# Mutations in a minibinder against a Bacteroidota DUF4296 domain-containing protein

The starting design is an 82-residue, four-helix minibinder that sits across a helical region and a set of strands in its target, a DUF4296 domain-containing protein from Bacteroidota. All structures and effects described here are computed, not measured.

Target sequence: MNRTDKLMTKQTVIYNFRKCFKLNIILSFGLIFLMTSCFYSGKYFASYTVQNKQTDKNAKVISIDFLNQLADKNSLTKDSKFDGIDTLGFYGQPYHYFKFWFEQIDSNTIVKLDYYGVYGSRKNQPYRDLFSELNDFMKTNFIIIEQDIKEENNAKKKEK

Starting binder sequence: DQTKFFIEFLEKLSLEEALKALELYKKIMAEALEEKKKSKNEEELEKKVQKIVDKYHKEMAKKGDAEIAFMVGAQILIDVFN

Here is the predicted structure of the unmutated complex.
């Protein structure tokens, strides 16, 4: 059994990744200076604690319907791993992943989004409109009890 | 930090998922570095690396591991070209 592996081996996996990363950079030394591209990456997190404005519809059901339509509008592919459970996964080419999930606390529904992506040499988030439409949908259809939105960029590697 | 988001992703995974991600990273990186030895220009290399990542992504998506494949592919692109 690997119960004791969980803490120590996860740290070992991360250590091995860092070691593998360093070794691969050394092995490619002769070609590194030919590369001038800069790939930006970013994270976006949103959490909406909401109550339904209308008592005849479930906030989760309404949100799932909207999220599927939003994904289709943005040409995202649904991740079938989450079929049959209350999580939605979508991915876009080349390297964008969206995860939506729901939590219920008393009468409040919590709708959450976690996004990670790599978007080439552009500095701007390519899904800004998607995030804005989600925000508008939440404000239009629900009473917002609490909201938490966080965004990070892995940028400025070439400002030396 | 070029690896920050990927390490944060690995930390959220189970041990089995993290091992899967590491093994996939090793496989793709080895193939990408072989293409880097052969390649004469960056644009051609990018296309070849993307084909390698796409191959493994299709295999992983069939197993329900699309998120892992995308996160690994994103890190490969950063590591090979940055």
């Amino acid at each position: 059994m690997n119960r004791t592996d969980k803490l120590m081996t996860k740290q070992t996996v991360i250590y091995n990744f860092r070691k593998c990363f360093k070794l691969n950079i050394i092995l490619s030394f002769g070609l590194i200076f030919l590369m001038t591209s800069c790939f930006y990456s970013g994270k976006y997190f949103a959490s909406y604690t909401v109550q339904n404005k209308q008592t005849d519809k479930n906030a989760k059901v309404i949100s799932i319907d909207f999220l599927n339509q939003l994904a289709d509008k943005n040409s995202l592919t649904k991740d079938s791993k989450f079929d049959g459970i209350d999580t939605l996964g979508f991915y876009g080419q080349p390297y964008h992943y969206f995860k939506f999930w729901f939590e219920q606390i008393d009468s409040n529904t919590i709708v959450k989004l976690d996004y990670y992506g790599v978007y080439g040499s552009r500095k701007n988030q390519p899904y800004r409109d998607l995030f804005s439409e989600l925000n508008d949908f939440m404000k239009t259809n629900f009473i917002i009890i609490e909201q938490d939105i966080k965004e990070e960029n892995n940028a400025k590697k070439k400002e030396k | 930090d070029q690896t920050k988001f990927f390490i944060e992703f690995l930390e959220k995974l189970s041990l089995e998922e993290a091992l899967k991600a590491l093994e996939l990273y090793k496989k793709i990186m080895a193939e990408a570095l072989e293409e880097k030895k052969k390649s004469k220009n960056e644009e051609e290399l990018e296309k070849k690396v993307q084909k390698i990542v796409d191959k493994y992504h299709k295999e992983m998506a069939k197993k329900g591991d699309a998120e892992i494949a995308f996160m690994v592919g994103a890190q490969i692109l950063i590591d090979v070209f940055n």

Binder helices 1 and 2 lie against the target's helical region around Val13, Ile14, Phe17 and Cys20. Helices 3 and 4 cover the target's strands at Phe39, Tyr91, Tyr95, Tyr116 and Val118. Salt bridges include binder Glu8 with target Lys43 and binder Glu67 with target Lys99.

## 1. Variant E67D

In helix 4, binder Glu67 rests against target Tyr97 and pairs with Lys99. Shortening it to aspartate is predicted to diminish binding, and the starting design is retained. The variant cannot be placed reliably on the target. Since aspartate keeps the charge, the likely problem is its shorter reach toward the lysine.

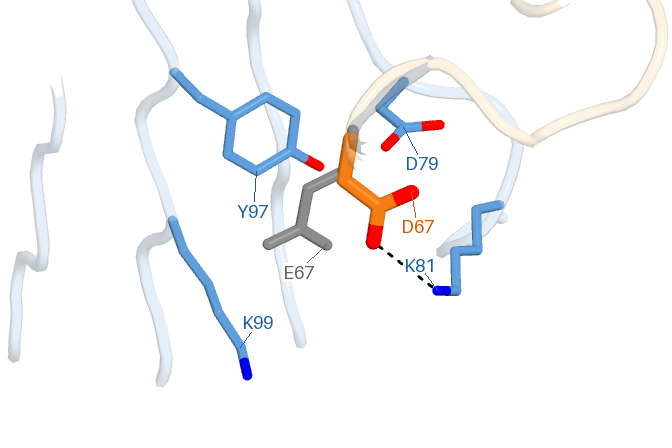
E67D near target Asp79, Lys81, Tyr97 and Lys99, with the old side chain in gray, the new one in orange and target residues in blue. Dashes in these pictures mark polar contacts in a single prediction; some don't hold up in repeat predictions, and the text doesn't count them.

## 2. Variant K37M

Methionine replaces binder Lys37, a helix 2 residue that only grazes target Leu31. Predicted affinity is lower, so the mutation is dropped. No dependable bound arrangement emerges, and the lysine's marginal contact does not explain the loss.

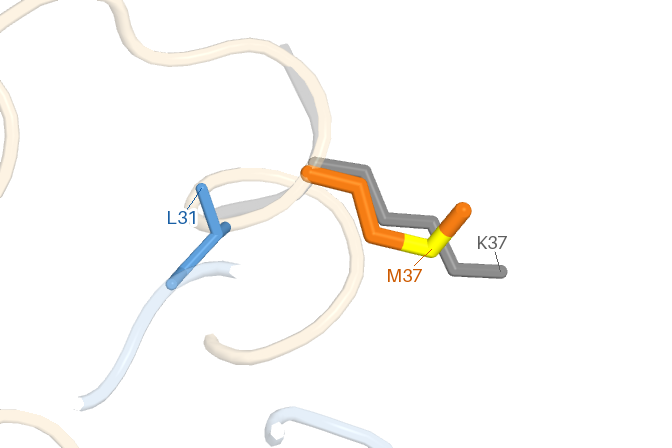
K37M beside target Leu31, with the variant overlaid on the earlier design's pose.

## 3. Variant F6W, L10E, E46Y, A74G

Binder Phe6, Leu10 and Glu46 touch target Phe17, Ile14 and Phe39, respectively, while binder Ala74 sits against target Tyr95, Tyr116 and Val118. Changing all four is computed to be unfavorable, and the starting design stays.

The variant's placement is uncertain. A charge beside target Ile14 could be costly, and glycine could loosen helix 4, but neither effect is isolated.

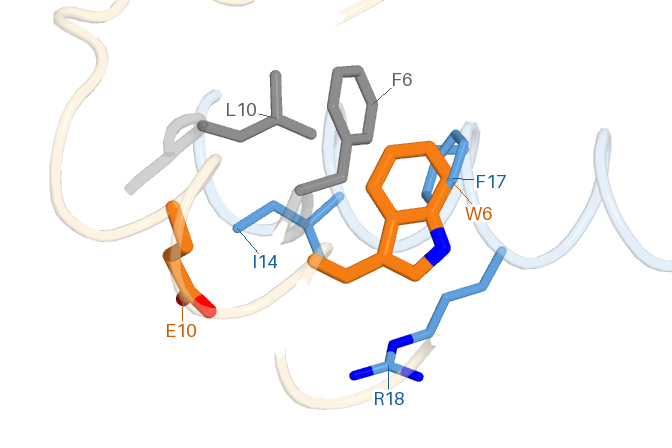
F6W and L10E near target Ile14, Phe17 and Arg18, overlaid on the earlier pose.

## 4. Variant L19Q, M29N, A66R

Three nonpolar binder residues become polar or charged: Leu19, Met29 and Ala66, which contact target Val13, Asn24 and Tyr91, respectively. The modelled interface improves, making this the best design so far.

Binder Asn29 hydrogen-bonds to target Asn24, while Gln19 only brushes target Met8 and Val13. Binder Arg66 lies against target Asp79 and Tyr91 and hydrogen-bonds to the tyrosine. Pairing two asparagine amides is a plausible benefit, although the joint result does not show that each mutation helps.

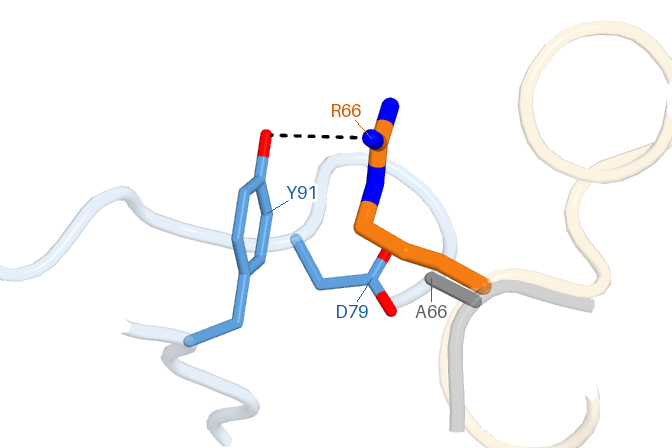
A66R with target Asp79 and Tyr91.

## 5. Variant L15A, A18N, K36I, E67M

In helix 2, binder Leu15 touches target Met8 and Thr9, Ala18 touches target Lys10, and Lys36 meets target Leu31 and hydrogen-bonds to Ser28. Binder Glu67 holds its salt bridge to target Lys99. With these four mutated, the modelled interaction gets much weaker, and none is kept.

The new contacts cannot be assigned with confidence. Isoleucine and methionine cannot replace the hydrogen bond and salt bridge, and alanine offers less surface than leucine, so several losses may add up.

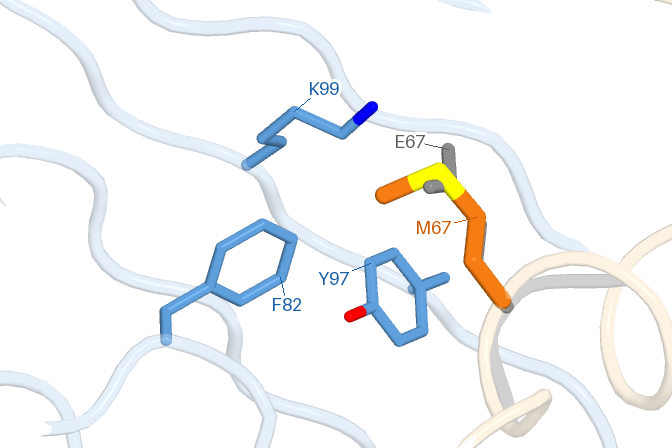
E67M among target Phe82, Tyr97 and Lys99, overlaid on the earlier pose.

## 6. Variant L10D, Y25F, E42T

Binder Leu10 nestles against target Ile14 and Phe17. Binder Tyr25 lies on target Phe17 and Cys20 and hydrogen-bonds to Asn24, whereas binder Glu42 only skims target Met35 and Thr36. Predicted affinity is far lower after these substitutions, so variant 4 remains the best design so far.

No clear binding mode is found. Aspartate probably suits the hydrophobic patch poorly, as glutamate may have in variant 3, and phenylalanine lacks the hydroxyl for bonding to target Asn24. Their contributions cannot be separated.

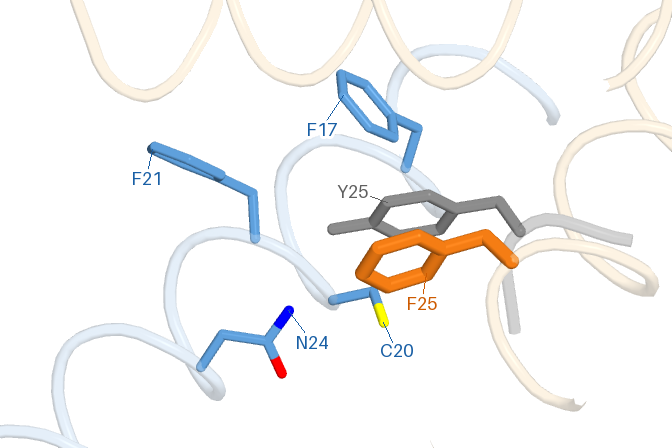
Y25F with target Phe17, Cys20, Phe21 and Asn24, overlaid on the earlier pose.

## 7. Variant F70T

Binder Phe70, in helix 4, leans on target Tyr91 and Tyr95. Threonine here is predicted to boost binding and is carried forward.

Thr70 contacts target Tyr95, His96 and Tyr97, and elsewhere binder Phe5 gains a contact with target Asn153. The smaller side chain may let the helix settle more comfortably against a strand already crowded with rings.

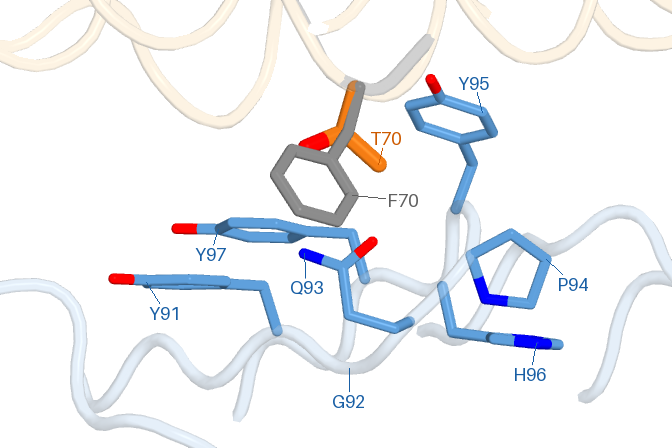
F70T beside target Tyr91, Tyr95, His96, Tyr97 and neighboring residues.

## 8. Variant R66A

This mutation returns binder Arg66, which touches target Asp79 and hydrogen-bonds to Tyr91, to alanine. The modelled interface improves greatly, and the reversion is adopted.

Ala66 keeps only the packing against target Tyr91. Confining a long, charged side chain here probably costs more than its hydrogen bond repays. By inference, variant 4 owes its gain to L19Q, M29N or both, although the intervening F70T could have altered the preference at position 66.

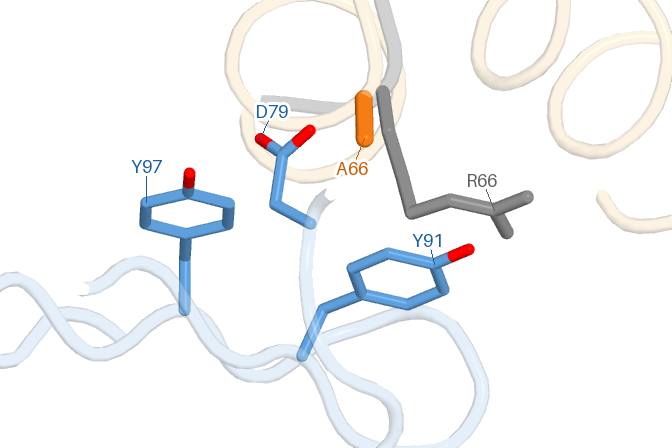
R66A with target Asp79, Tyr91 and Tyr97.

## 9. Variant T3S, F5Y, Q50F, M71H

Binder Thr3 touches target Phe17 and Phe21, and binder Phe5 sits among target Ser41 to Lys43, Tyr116 and Glu152 to Asn154. Binder Gln50 hydrogen-bonds to target Tyr95, and Met71 meets target Tyr116. Together the mutations are computed to be favorable, and all four are kept.

Tyr5 adds hydrogen bonds to target Glu152 and the Asn153 backbone. Phe50 gives up a hydrogen bond but spans target Phe39 and Tyr95, while Ser3 retains target Phe17 and His71 retains target Tyr116. The new hydroxyl and aromatic packing are plausible contributors, though neither is tested alone.

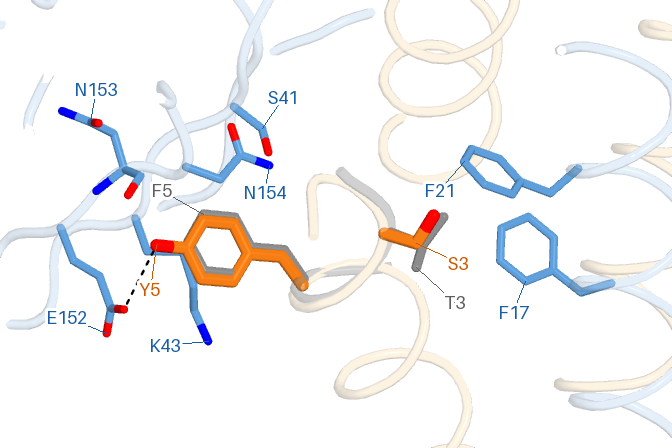
F5Y and T3S with target Phe17, Phe21, Ser41, Lys43 and Glu152 to Asn154.

## 10. Variant L33V

Binder Leu33, in helix 2, now touches target Leu27. Valine leaves predicted affinity essentially unchanged, so leucine stays. Val33 meets target Phe21 and Leu23 instead, suggesting that one hydrophobic contact substitutes for another.

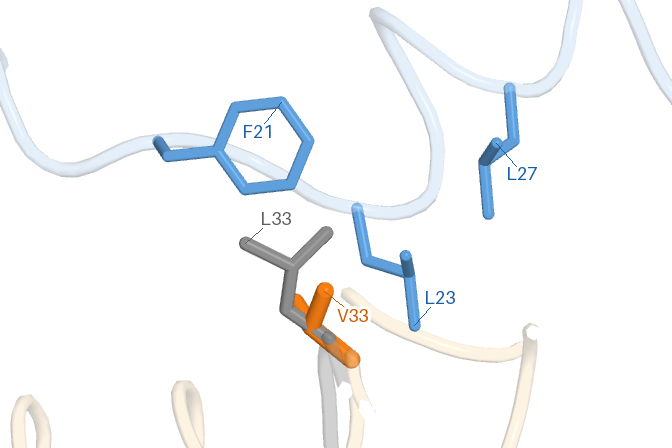
L33V with target Phe21, Leu23 and Leu27.

## 11. Variant Y5F, N29R, T70F, H71Q

Binder Tyr5 hydrogen-bonds to target Glu152 and Asn153, and Asn29 to target Asn24. Binder Thr70 and His71 rest on target Tyr95 to Tyr97 and on Tyr116, respectively. Replacing them makes the modelled interface deteriorate sharply, and variant 9 stands.

The bound position is unresolved. Losing the tyrosine hydroxyl and restoring the bulky Phe70 would both fit the earlier results, but the other two mutations may also matter.

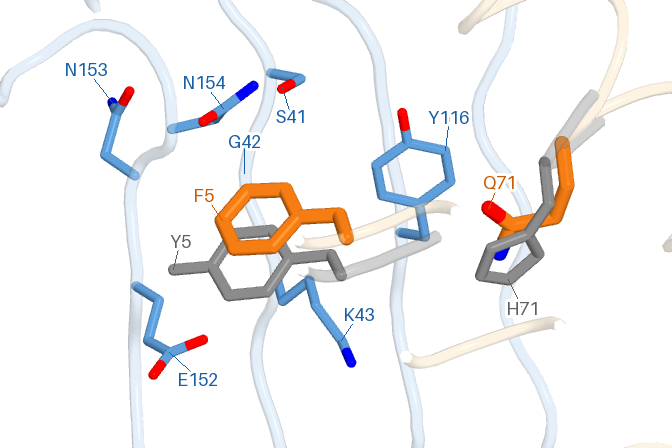
Y5F and H71Q near target Ser41 to Lys43, Tyr116 and Glu152 to Asn154.

## 12. Variant Q2S, V53L, D54Y, A74L

Binder Gln2 makes a backbone hydrogen bond with target Asn154, Val53 touches target Tyr95, and Asp54 grazes target Gln93. Binder Ala74 faces target Tyr116 and Val118. The combination is predicted to diminish binding and is set aside.

Ser2 loses the hydrogen bond, Leu53 keeps its partner, and Tyr54 rests on target Gln93. Leu74 additionally reaches target Ser41 and Gly117, but binder Ile78 loses target Val118 and binder Lys36 loses its bond to target Ser28. The added bulk may wedge helix 4 away from the strands.

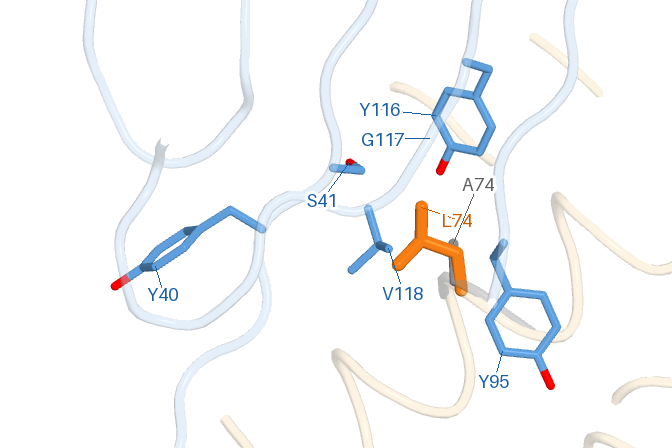
A74L among target Tyr40, Ser41, Tyr95 and Tyr116 to Val118.

## 13. Variant F6Y, L15Y, Y25A, D54M

Binder Phe6 touches target Phe17, Leu15 covers target Met8 to Lys10, and Asp54 lies at the edge of target Gln93. Binder Tyr25 engages target Phe17, Cys20 and Asn24. The modelled interaction gets far weaker with this set, which is not kept.

Ala25 retains only target Phe17 and Tyr15 only target Thr9, while binder Tyr5 loses its bond to target Asn153. Tyr6 stays on target Phe17, and Met54 engages target Gln93 and Pro94. The losses along helix 2 may outweigh the gains, which include a salt bridge from binder Glu17 to target Lys81.

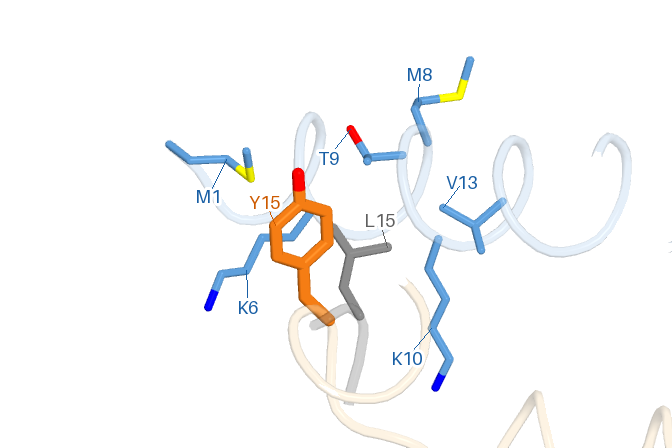
L15Y near target Met8, Thr9, Lys10 and Val13.

## 14. Variant N82E

The binder's terminal Asn82 touches target Cys38 and hydrogen-bonds to the Phe39 backbone. Glutamate is computed to be roughly neutral and is not adopted.

Glu82 makes only glancing contacts, including target Phe21 and Lys156. Hydrogen bonds regained from binder Leu10 to target Lys10 and from binder Glu42 to target Ser37 may compensate.

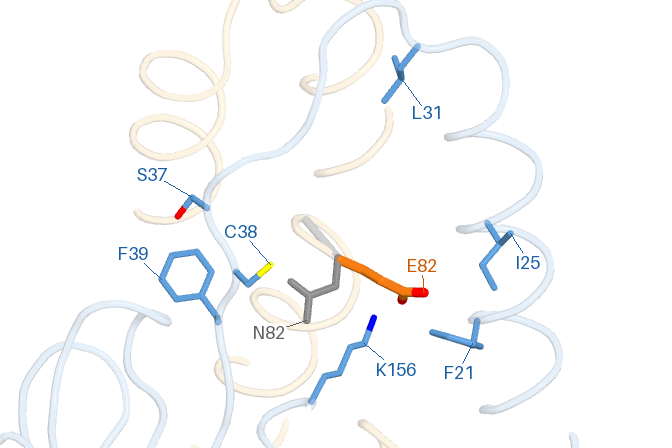
N82E with target Phe21, Ile25, Cys38, Phe39 and Lys156.

## 15. Variant F6L, E8Y, E67D

Binder Phe6 rests on target Phe17, while binder Glu8 and Glu67 pair with target Lys43 and Lys99. Once they are mutated, predicted affinity is much lower, and the variant is discarded.

Its contacts cannot be read reliably. E67D alone is computed to be unfavorable in variant 1, and removing an aromatic ring and another salt-bridging carboxylate probably compounds the effect.

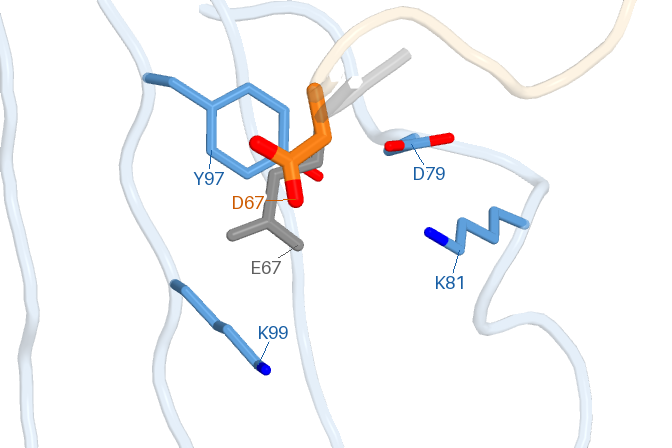
E67D with target Asp79, Lys81, Tyr97 and Lys99.

## The final design

Variant 9 is the best design overall, with a confidently modelled interface and much higher predicted affinity than the start. It carries T3S, F5Y, L19Q, M29N, Q50F, F70T and M71H.

Final binder sequence: DQSKYFIEFLEKLSLEEAQKALELYKKINAEALEEKKKSKNEEELEKKVFKIVDKYHKEMAKKGDAEIATHVGAQILIDVFN

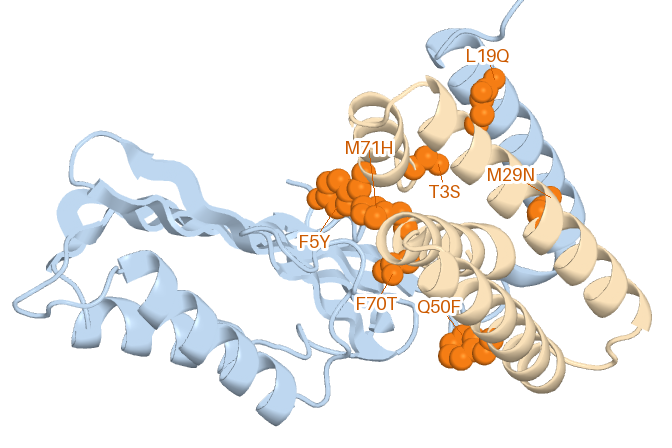
The final complex, with the target in pale blue, the binder in pale orange and side chains that differ from the start as orange spheres.

## What the target wants from a binder

Against the target's helical region, the predictions favor hydrophobic cover for Ile14 and Phe17, supplied by binder Phe6, Ile7, Leu10, Leu22 and Tyr25. Binder Tyr25 and Asn29 provide hydrogen-bond partners for target Asn24.

On the strands, single mutations give the clearest evidence: the predictions favor alanine over arginine at binder position 66, threonine over phenylalanine at 70, and glutamate over aspartate at 67, opposite target Lys99. Grouped mutations lend weaker support to a hydroxyl-bearing ring at 5, an acid at 8, an aromatic side chain at 50 and alanine at 74. Positions 33 and 82 each tolerate the one substitution tried.

The predictions argue against bulk at binder positions 66 and 70 and against shortening Glu67. More tentatively, they disfavor acids at 10, glycine or leucine at 74, and loss of the tyrosine at 25.